# Reading an antibody interface, edit by edit

The target is a bacterial BFN domain-containing protein.

Target sequence: MARSVPYSLPARGPTPSSGKRGRLMPKEVTVAGVTVDPVTKSPIVVLRDPETGNVVPIWIGLLEANAIALALEGMEPPRPMTHDLMKSILHATGTRLRSVEIAEIRESTYYALLHLDGPGGSVRLDARPSDAIALALRCGVRILVSETVLAQSSIPAPAASESGASDKWDELLEKMDPEQFSKYKM

Starting antibody Fv, numbered sequentially along each chain: VH: QVQLQQSGPRLVRPSQTLSLTCAISGDSVSRLFIPWSWIRQSPSRGLEWLGRTIPTLSIPNKYAVSVESRITVNPDTSRNQFTLQLNSVTPEDTALYYCARSSLDDASNRLFAYWGQGTLVTVSS VL: QSALTQPASVSGSPGQSITISCTGTSSNIGGGNYFHWYQQHPDKAPKVLLYEDSKRPSGVSSRFSGSKSGNTASLTISGLQAEDQADYHCQSVDSNKYPVFGGGTKLTVL

The predicted pose of the binder on its target:
């Protein structure tokens, strides 16, 4: 039986409840875009923290990147695609997607949670980040990133060049440690 | 270096089709998730985005409402270029036409970092 | 008409600071969307001057700065120079994901 991937939990010892600085609270992000790793040619979804401007790049599969790109363009295909069907199934079963969370990195693999509210109560469902993001965009719900993932993966956003000599994302992605982010199975 | 080089006729008669070509060097029209756009400029309307194609997505092109019934933007991967066709032109279509490349973002970022040199097209009898 | 309103012209003397406004609606700049500024010299294509409200590309002078308040974006040019004489365009995205431009501002350096 597979359980949802847990996000970081606070230590069991006493933690003052008042004055907490939100160290373990997940942060809301937006999808800044979809691009391609110039070395591996693999698609990347880029999440942006609107408060800091820092970004979290996540390597994903081509089909899931396409689903995210469609949502970002605000276009509906003539027939429901997989993630549109997932949204319809949630609706038909009386289940609401409350939010999604990029909760953890373990051994170079990102783990996401769907936070669902259904007839039987709340459920945290394990999902790939790509599917979670694609579904969140269609449902119009928040995308959250845990402080653990932010600490491990957040980097400054790239600056555009006046000359336009290279894509700003290509330069940034070339600086990243491939051991940390390559080889994600989706 | 990404460069966009435009070509096409500079004079078109009313009711005919305006056709322009944007040739790409230093990049590929088939680069994943890249929107390739046409933008025009006139003294009375300033810069006006006309439409774009994203050749790697299986979705219809997006066109400005003002021209959507008359415009087509097509990629040509074999020549590494993309084209504009604007049907049934009138003198109000006289403008400086640019091709441009942006990147794919959510609602907050459609930055046009690369532009062609511009083609002044006059629609006149 | 443009979804973004700019003054048609602005002038200033060398060394002065000037500000060009760009006013949108709740469906574009006022809706929390980013805006960009382009500089266009005569007979040249537009070039990115500022992006994402206030960010400067590498190679753009720190004399150029941007801000946003409510429905209005502002471009400020400090220490005005003769080469700053150009057209300036603001751009954002509307609620339907369409790029929208201001009408443009012609800056004259006296």
């Amino acid at each position: 039986m597979a359980r949802s991937v847990p996000y970081s939990l606070p230590a069991r010892g006493p933690t003052p409840s008042s004055g907490k600085r939100g160290r373990l609270m997940p942060k809301e992000v937006t999808v800044a875009g979809v691009t391609v790793d110039p070395v591996t040619k693999s698609p990347i979804v880029v999440l942006r923290d609107p408060e800091t401007g820092n970004v979290v790049p996540i390597w994903i599969g081509l089909l899931e990147a396409n689903a995210i790109a469609l949502a970002l363009e605000g276009m509906e295909p003539p027939r429901p695609m997989t993630h549109d069907l997932m949204k319809s199934i949630l609706h038909a079963t009386g289940t609401r997607l409350r939010s999604v969370e990029i909760a953890e990195i373990r051994e170079s693999t990102y783990y996401a949670l769907l936070h669902l509210d259904g007839p039987g109560g709340s459920v945290r469902l394990d999902a790939r980040p790509s599917d979670a993001i694609a579904l969140a965009l269609r449902c119009g719900v928040r995308i959250l990133v845990s402080e653990t993932v932010l600490a491990q993966s957040s980097i400054p956003a790239p600056a555009a060049s006046e000359s336009g000599a290279s894509d700003k994302w290509d330069e940034l992605l070339e600086k990243m440690d491939p051991e940390q982010f390559s080889k994600y199975k989706m | 270096q990404v460069q966009l080089q435009q070509s096409g006729p500079r004079l078109v008669r009313p009711s005919q089709t305006l056709s322009l070509t944007c040739a790409i060097s230093g990049d590929s029209v088939s680069r994943l998730f890249i929107p390739w756009s046409w933008i025009r400029q006139s003294p009375s309307r300033g810069l006006e985005w006309l439409g774009r194609t994203i050749p790697t997505l299986s979705i219809p092109n997006k066109y400005a409402v003002s021209v959507e019934s008359r415009i087509t933007v097509n990629p040509d991967t074999s020549r590494n270029q993309f084209t504009l066709q604007l049907n049934s032109v009138t003198p109000e279509d006289t403008a400086l036409y640019y091709c441009a490349r942006s990147s794919l973002d959510d609602a907050s970022n459609r930055l046009f970092a690369y532009w062609g040199q511009g083609t002044l097209v006059t629609v006149s009898s | 008409q443009s979804a973004l309103t700019q003054p048609a012209s602005v002038s200033g003397s060398p060394g002065q600071s000037i500000t060009i406004s760009c006013t949108g609606t709740s469906s574009n700049i006022g809706g929390g969307n980013y805006f960009h500024w382009y500089q266009q010299h005569p007979d040249k294509a537009p070039k990115v001057l500022l992006y994402e409200d206030s960010k400067r590309p590498s190679g753009v002078s720190s004399r150029f700065s941007g801000s946003k308040s409510g429905n209005t974006a502002s471009l400020t040019i400090s220490g005005l120079q003769a080469e700053d004489q150009a057209d300036y365009h603001c751009q954002s995205v509307d609620s339907n994901k369409y790029p929208v431009f201001g009408g443009g501002t012609k800056l004259t350096v006296l």

Every structure and binding outcome here is a computed prediction, with no laboratory measurement behind it.

## 1. H:L104->Q + H:R110->Y

What happens when two CDR-H3 residues change character together? With H: and L: marking the antibody's heavy and light chains, and target residues unprefixed, H:L104 rests against A69 and E73, while H:R110 forms a salt bridge with E73.

This mutant ranks far lower, so the starting design remains the reference, our best so far. No reliable bound arrangement emerges. Losing a hydrophobic contact and a charge pair may be responsible, but their effects cannot be separated.

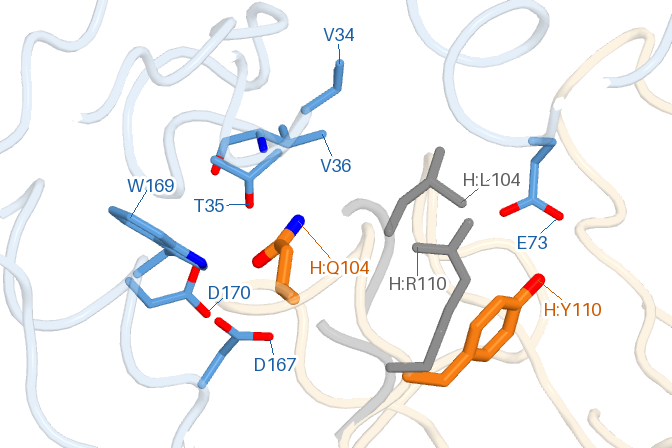
H:L104->Q + H:R110->Y laid onto the earlier pose near V34, E73 and W169, with old side chains gray, new ones orange and target residues blue. Dashes in these pictures mark polar contacts in a single prediction; the discussion ignores those that don't recur across predictions.

## 2. H:R52->H

H:R52, in CDR-H2, also pairs with the charge of E73. How does a smaller, mostly neutral histidine compare?

The edit is predicted to improve binding and becomes part of the reference. Histidine hydrogen-bonds to E73, and H:D106 gains a backbone hydrogen bond with V31. Since H:R110 already offers E73 a positive charge, a compact polar partner may fit better than a second arginine.

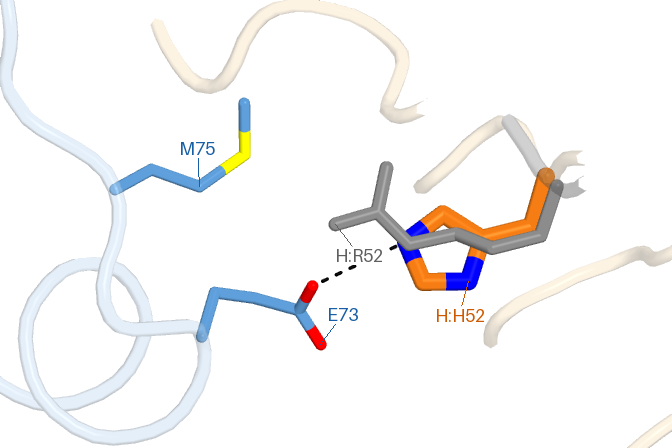
H:R52->H beside target residues E73 and M75.

## 3. H:T56->H + L:E52->Y

In CDR-H2, H:T56 hydrogen-bonds to N66; in CDR-L2, L:E52 makes salt bridges with R48 and K168. What do rings at both positions do?

Predicted affinity decreases sharply, and neither edit is kept. The antibody cannot be placed on the target with confidence. Tyrosine cannot replace glutamate's charge, which is a plausible cause, though histidine could also disturb its own loop.

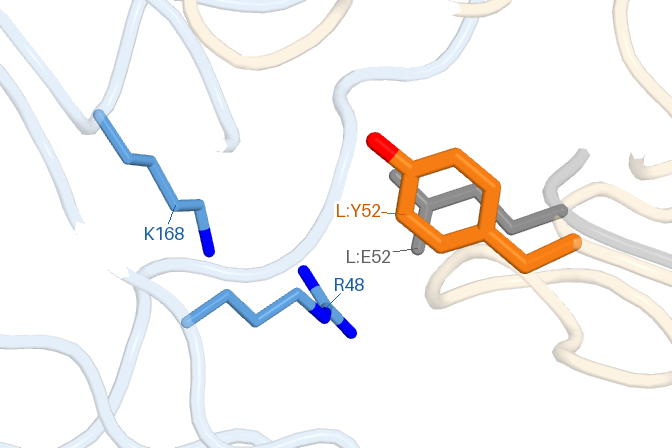
L:E52->Y with target residues R48 and K168.

## 4. H:D105->L + H:R110->K

Back in CDR-H3, H:D105 touches A32 and H:R110 bridges to E73. What if the acid becomes leucine and the arginine becomes lysine?

Predicted affinity increases, and both edits carry forward. H:K110 preserves the salt bridge, while H:L105 settles against G33, V34, T35, V46 and W169. H:L104 loses A69, and H:D106 loses V31. Covering a largely nonpolar patch probably outweighs those losses, although this mutant alone cannot apportion credit.

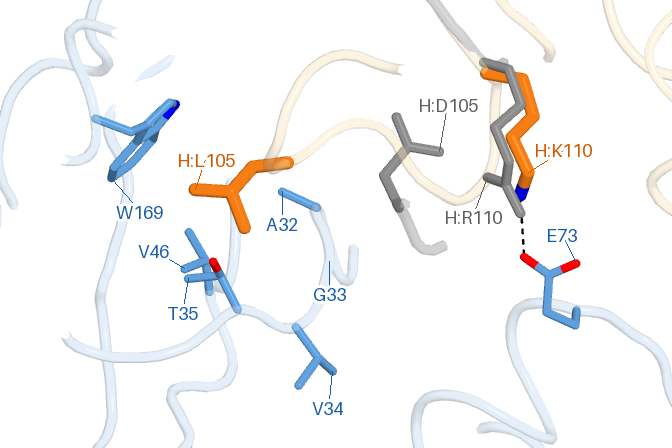
H:D105->L + H:R110->K near V34, V46, E73 and W169, with the old binder laid onto the new pose.

## 5. H:L105->D

Suppose H:L105, now lying against the target's strands and W169, returns to aspartate while H:K110 stays. Which way does the ranking move?

The mutant is inferior by the score, so leucine stays. Aspartate reaches only A32. This single edit isolates the value of leucine, and suggests that the patch favors a hydrophobic group over a charge that is costly to pull out of water.

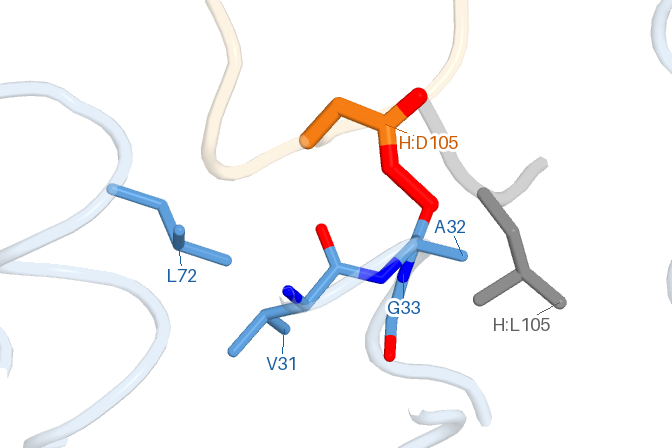
H:L105->D near V31, A32, G33 and L72, with the old binder laid onto the new pose.

## 6. H:I54->W

H:I54, in CDR-H2, leans on E73. Does a much larger side chain make a difference?

The ranking is about the same, and isoleucine is retained. Tryptophan touches A69 as well as E73, but H:L105 loses T35 and V46. The gain on the helix may be offset on the strands.

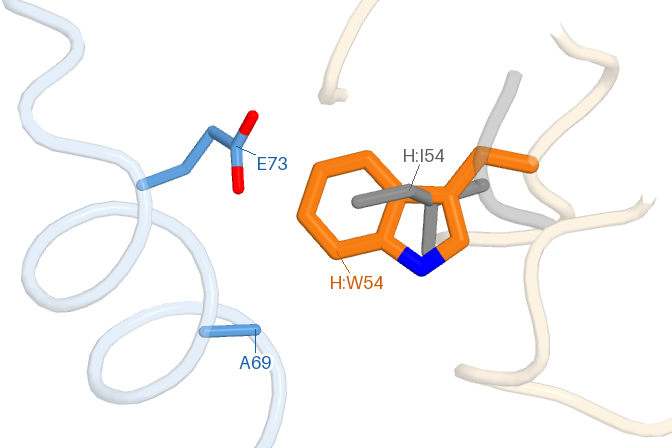
H:I54->W beside target residues A69 and E73.

## 7. H:F33->Y + L:Y51->L

H:F33, in CDR-H1, nestles among V34, T35, V36, P43, L62, A65, N66 and A69. Framework residue L:Y51 contacts A160 and hydrogen-bonds to its backbone. What follows from adding a hydroxyl to the first and making the second aliphatic?

Predicted affinity hardly moves, and the reference stands. H:Y33 hydrogen-bonds to N66 but gives up P43 and L62; L:L51 still touches A160, without the hydrogen bond. The edits may each be neutral, or they may cancel.

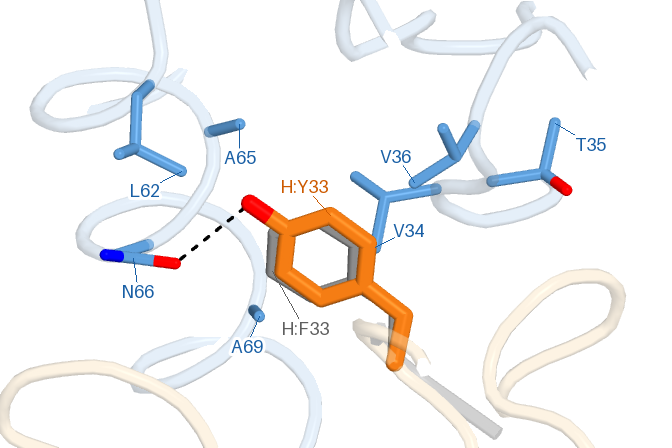
H:F33->Y among target residues V34, V36, L62, A65, N66 and A69.

## 8. H:L105->M

H:L105 covers G33, V34, T35, V46 and W169. How does unbranched methionine fare there?

It ranks roughly level with leucine, which is kept. Methionine contacts the same residues, suggesting that the patch accepts more than one hydrophobic shape of about this size.

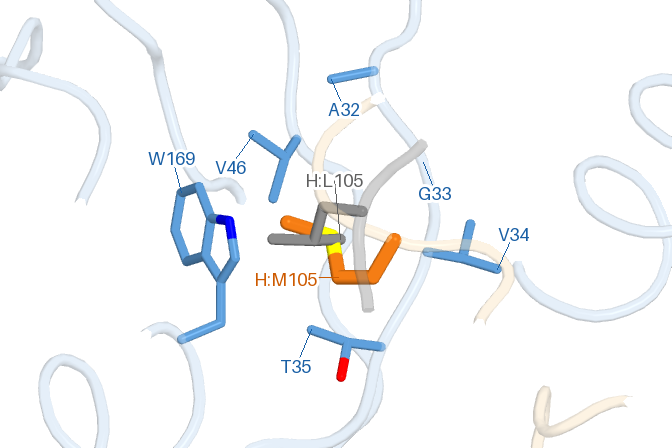
H:L105->M against target residues G33, V34, T35, V46 and W169.

## 9. H:L105->F

And if an aromatic ring takes leucine's place against those strands and W169?

This edit is predicted to impair binding and is dropped. Phenylalanine keeps V46 and W169 and touches A32, but loses G33, V34 and T35. Hydrophobicity alone seems insufficient: a broad, rigid ring probably follows the strand less closely.

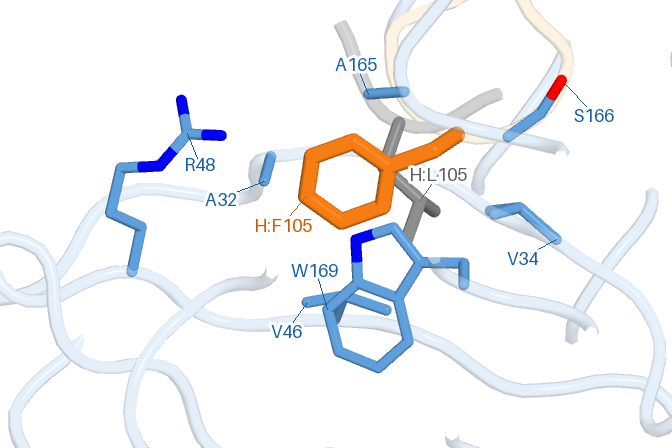
H:L105->F with target residues A32, V34, V46 and W169.

## 10. H:R31->K + H:L105->I

H:R31, in CDR-H1, forms a salt bridge with D170, and H:L105 occupies the patch around V46. Do two conservative swaps matter?

The mutant is comparable by the score, leaving the reference unchanged. Lysine maintains the bridge, and isoleucine meets all of leucine's partners. Preserving charge at one site and aliphatic bulk at the other appears to be enough.

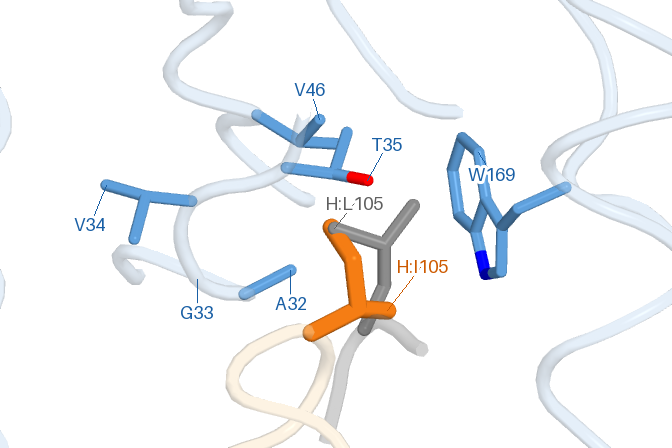
H:L105->I against target residues G33, V34, T35, V46 and W169.

## 11. H:N61->W + H:S108->W

H:N61 in CDR-H2 only grazes M75, and H:S108 in CDR-H3 only brushes V31. What does tryptophan do at these margins?

Predicted affinity is essentially unchanged, and neither edit is adopted. Both rings remain as peripheral as the residues they replace, while contacts elsewhere come and go. Added bulk presumably offers little unless it meets target surface.

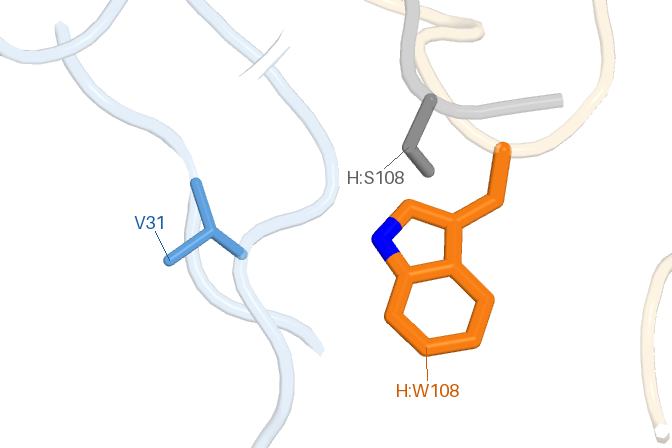
H:S108->W near target residue V31.

## 12. H:I59->T

H:I59, in CDR-H2, sits against the helical residues A69 and L70. What is the effect of a smaller, polar threonine?

The mutant ranks alongside the reference, which keeps isoleucine. Threonine makes no persistent target contact, and H:F33 loses L62. The contacts do not explain this tolerance; perhaps those lost contribute little.

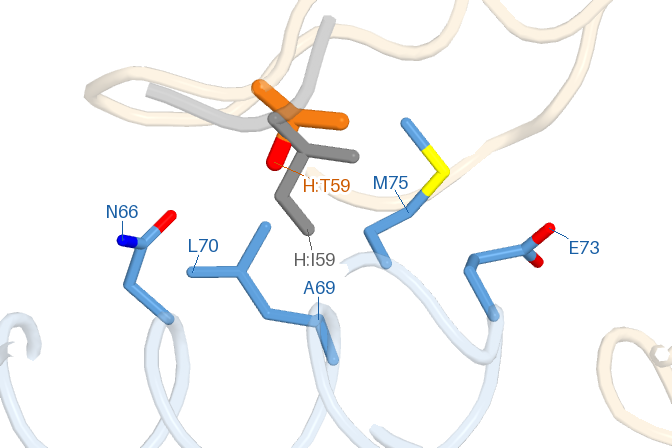
H:I59->T with target residues N66, A69, L70, E73 and M75.

## 13. H:T56->G

In the current reference, H:T56 scarcely reaches N66. What happens without its side chain?

Predicted affinity is higher, and glycine joins the reference. It too only skims N66. Nearby, H:I59 trades A69 for N66 and H:S58 loses its hydrogen bond to N66; farther off, H:R101 gains one to S166. These shifts offer no clear explanation, though glycine's backbone freedom may let CDR-H2 settle more comfortably.

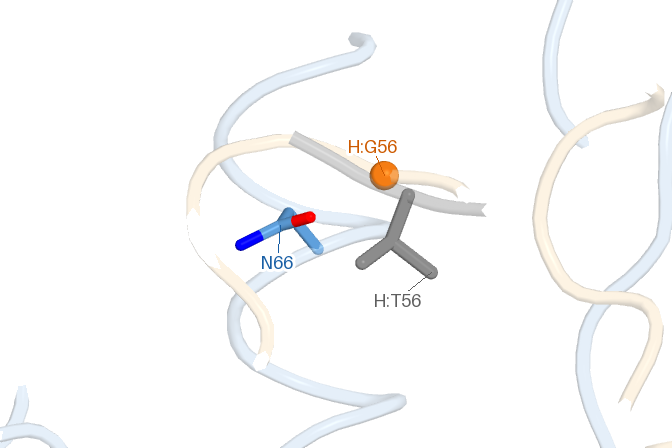
H:T56->G beside target residue N66.

## 14. H:D106->Y + H:A107->Q

In CDR-H3, H:D106 now forms a salt bridge with R48, which H:A107 hardly contacts. How do two larger, uncharged residues compare?

The score shows no real difference, so both are set aside. Tyrosine lies against R48 and A160 and hydrogen-bonds to the P158 backbone. Glutamine touches G33 and pairs backbone to backbone with A32. However, the salt bridge disappears, as does the backbone hydrogen bond between H:L104 and V34, so gains and losses plausibly balance.

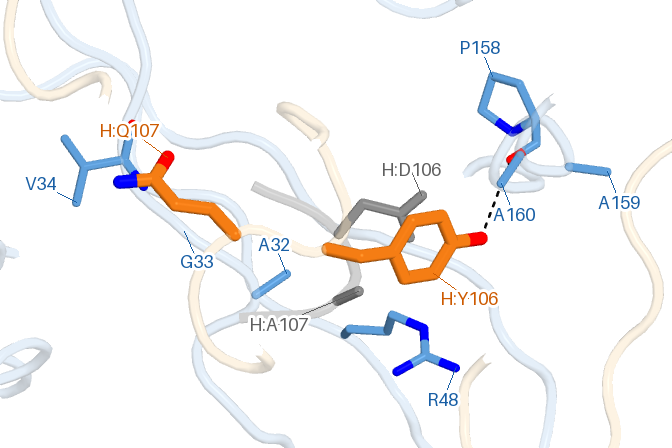
H:D106->Y + H:A107->Q among target residues A32, G33, R48, P158 and A160.

## 15. H:P57 is not the site here: L:P57->H

L:P57, in CDR-L2, rests on the loop residues S161 and E162. Does a side chain able to hydrogen-bond change things?

Predicted affinity holds steady, and proline remains. Histidine touches A160 and S161 and hydrogen-bonds to the S161 backbone, while L:K47 loses its salt bridge with E162. One polar interaction may simply replace another.

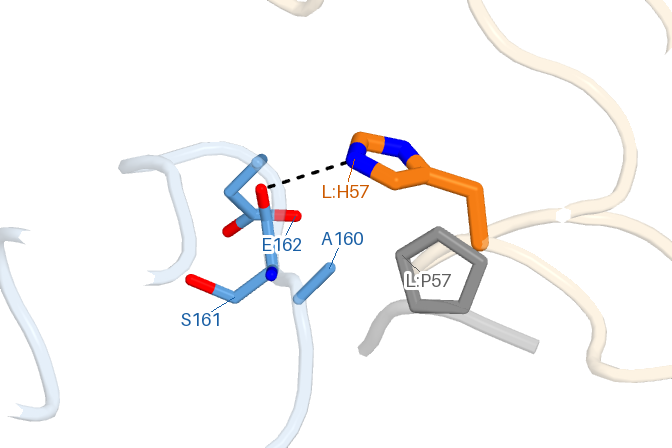
L:P57->H beside target residues A160, S161 and E162.

## What this target wants from a binder

The best design is mutant 13, carrying H:R52->H + H:T56->G + H:D105->L + H:R110->K. It ranks far higher than the start, with a confidently modelled interface.

Its sequence: VH: QVQLQQSGPRLVRPSQTLSLTCAISGDSVSRLFIPWSWIRQSPSRGLEWLGHTIPGLSIPNKYAVSVESRITVNPDTSRNQFTLQLNSVTPEDTALYYCARSSLLDASNKLFAYWGQGTLVTVSS VL: QSALTQPASVSGSPGQSITISCTGTSSNIGGGNYFHWYQQHPDKAPKVLLYEDSKRPSGVSSRFSGSKSGNTASLTISGLQAEDQADYHCQSVDSNKYPVFGGGTKLTVL

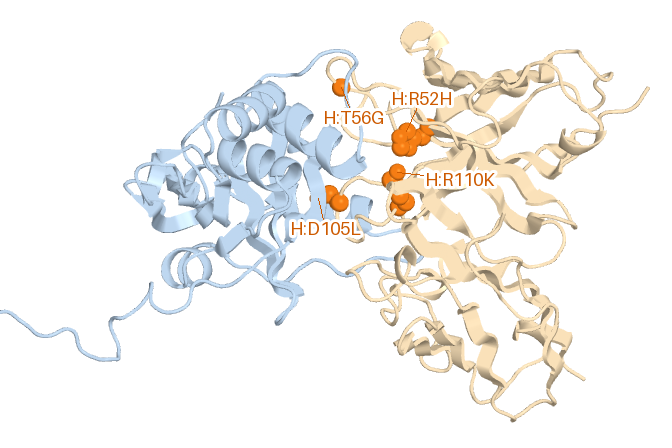
The whole final complex, with the target pale blue, the binder pale orange and side chains differing from the start as orange spheres.

The predictions favor a medium-sized, nonaromatic hydrophobic residue against V34, T35, V46 and W169: H:L105 serves, as do methionine and, apparently, isoleucine. Next to it, H:L104 pairs with the V34 backbone, while aromatic H:F33 spans strand and helix. In CDR-H2, H:H52 is preferred to arginine and H:G56 to threonine.

Complementary charges surround these contacts in the model: H:K110 with E73, H:R31 with D170, and both H:D106 and L:E52 with R48. L:Y51 and L:S58 hold the backbone of the loop around A160.

The predictions argue against aspartate or phenylalanine in place of H:L105. They also counsel caution in removing the charges of H:K110 or L:E52, although that evidence comes only from paired edits. Extra bulk at the margins brings no predicted gain.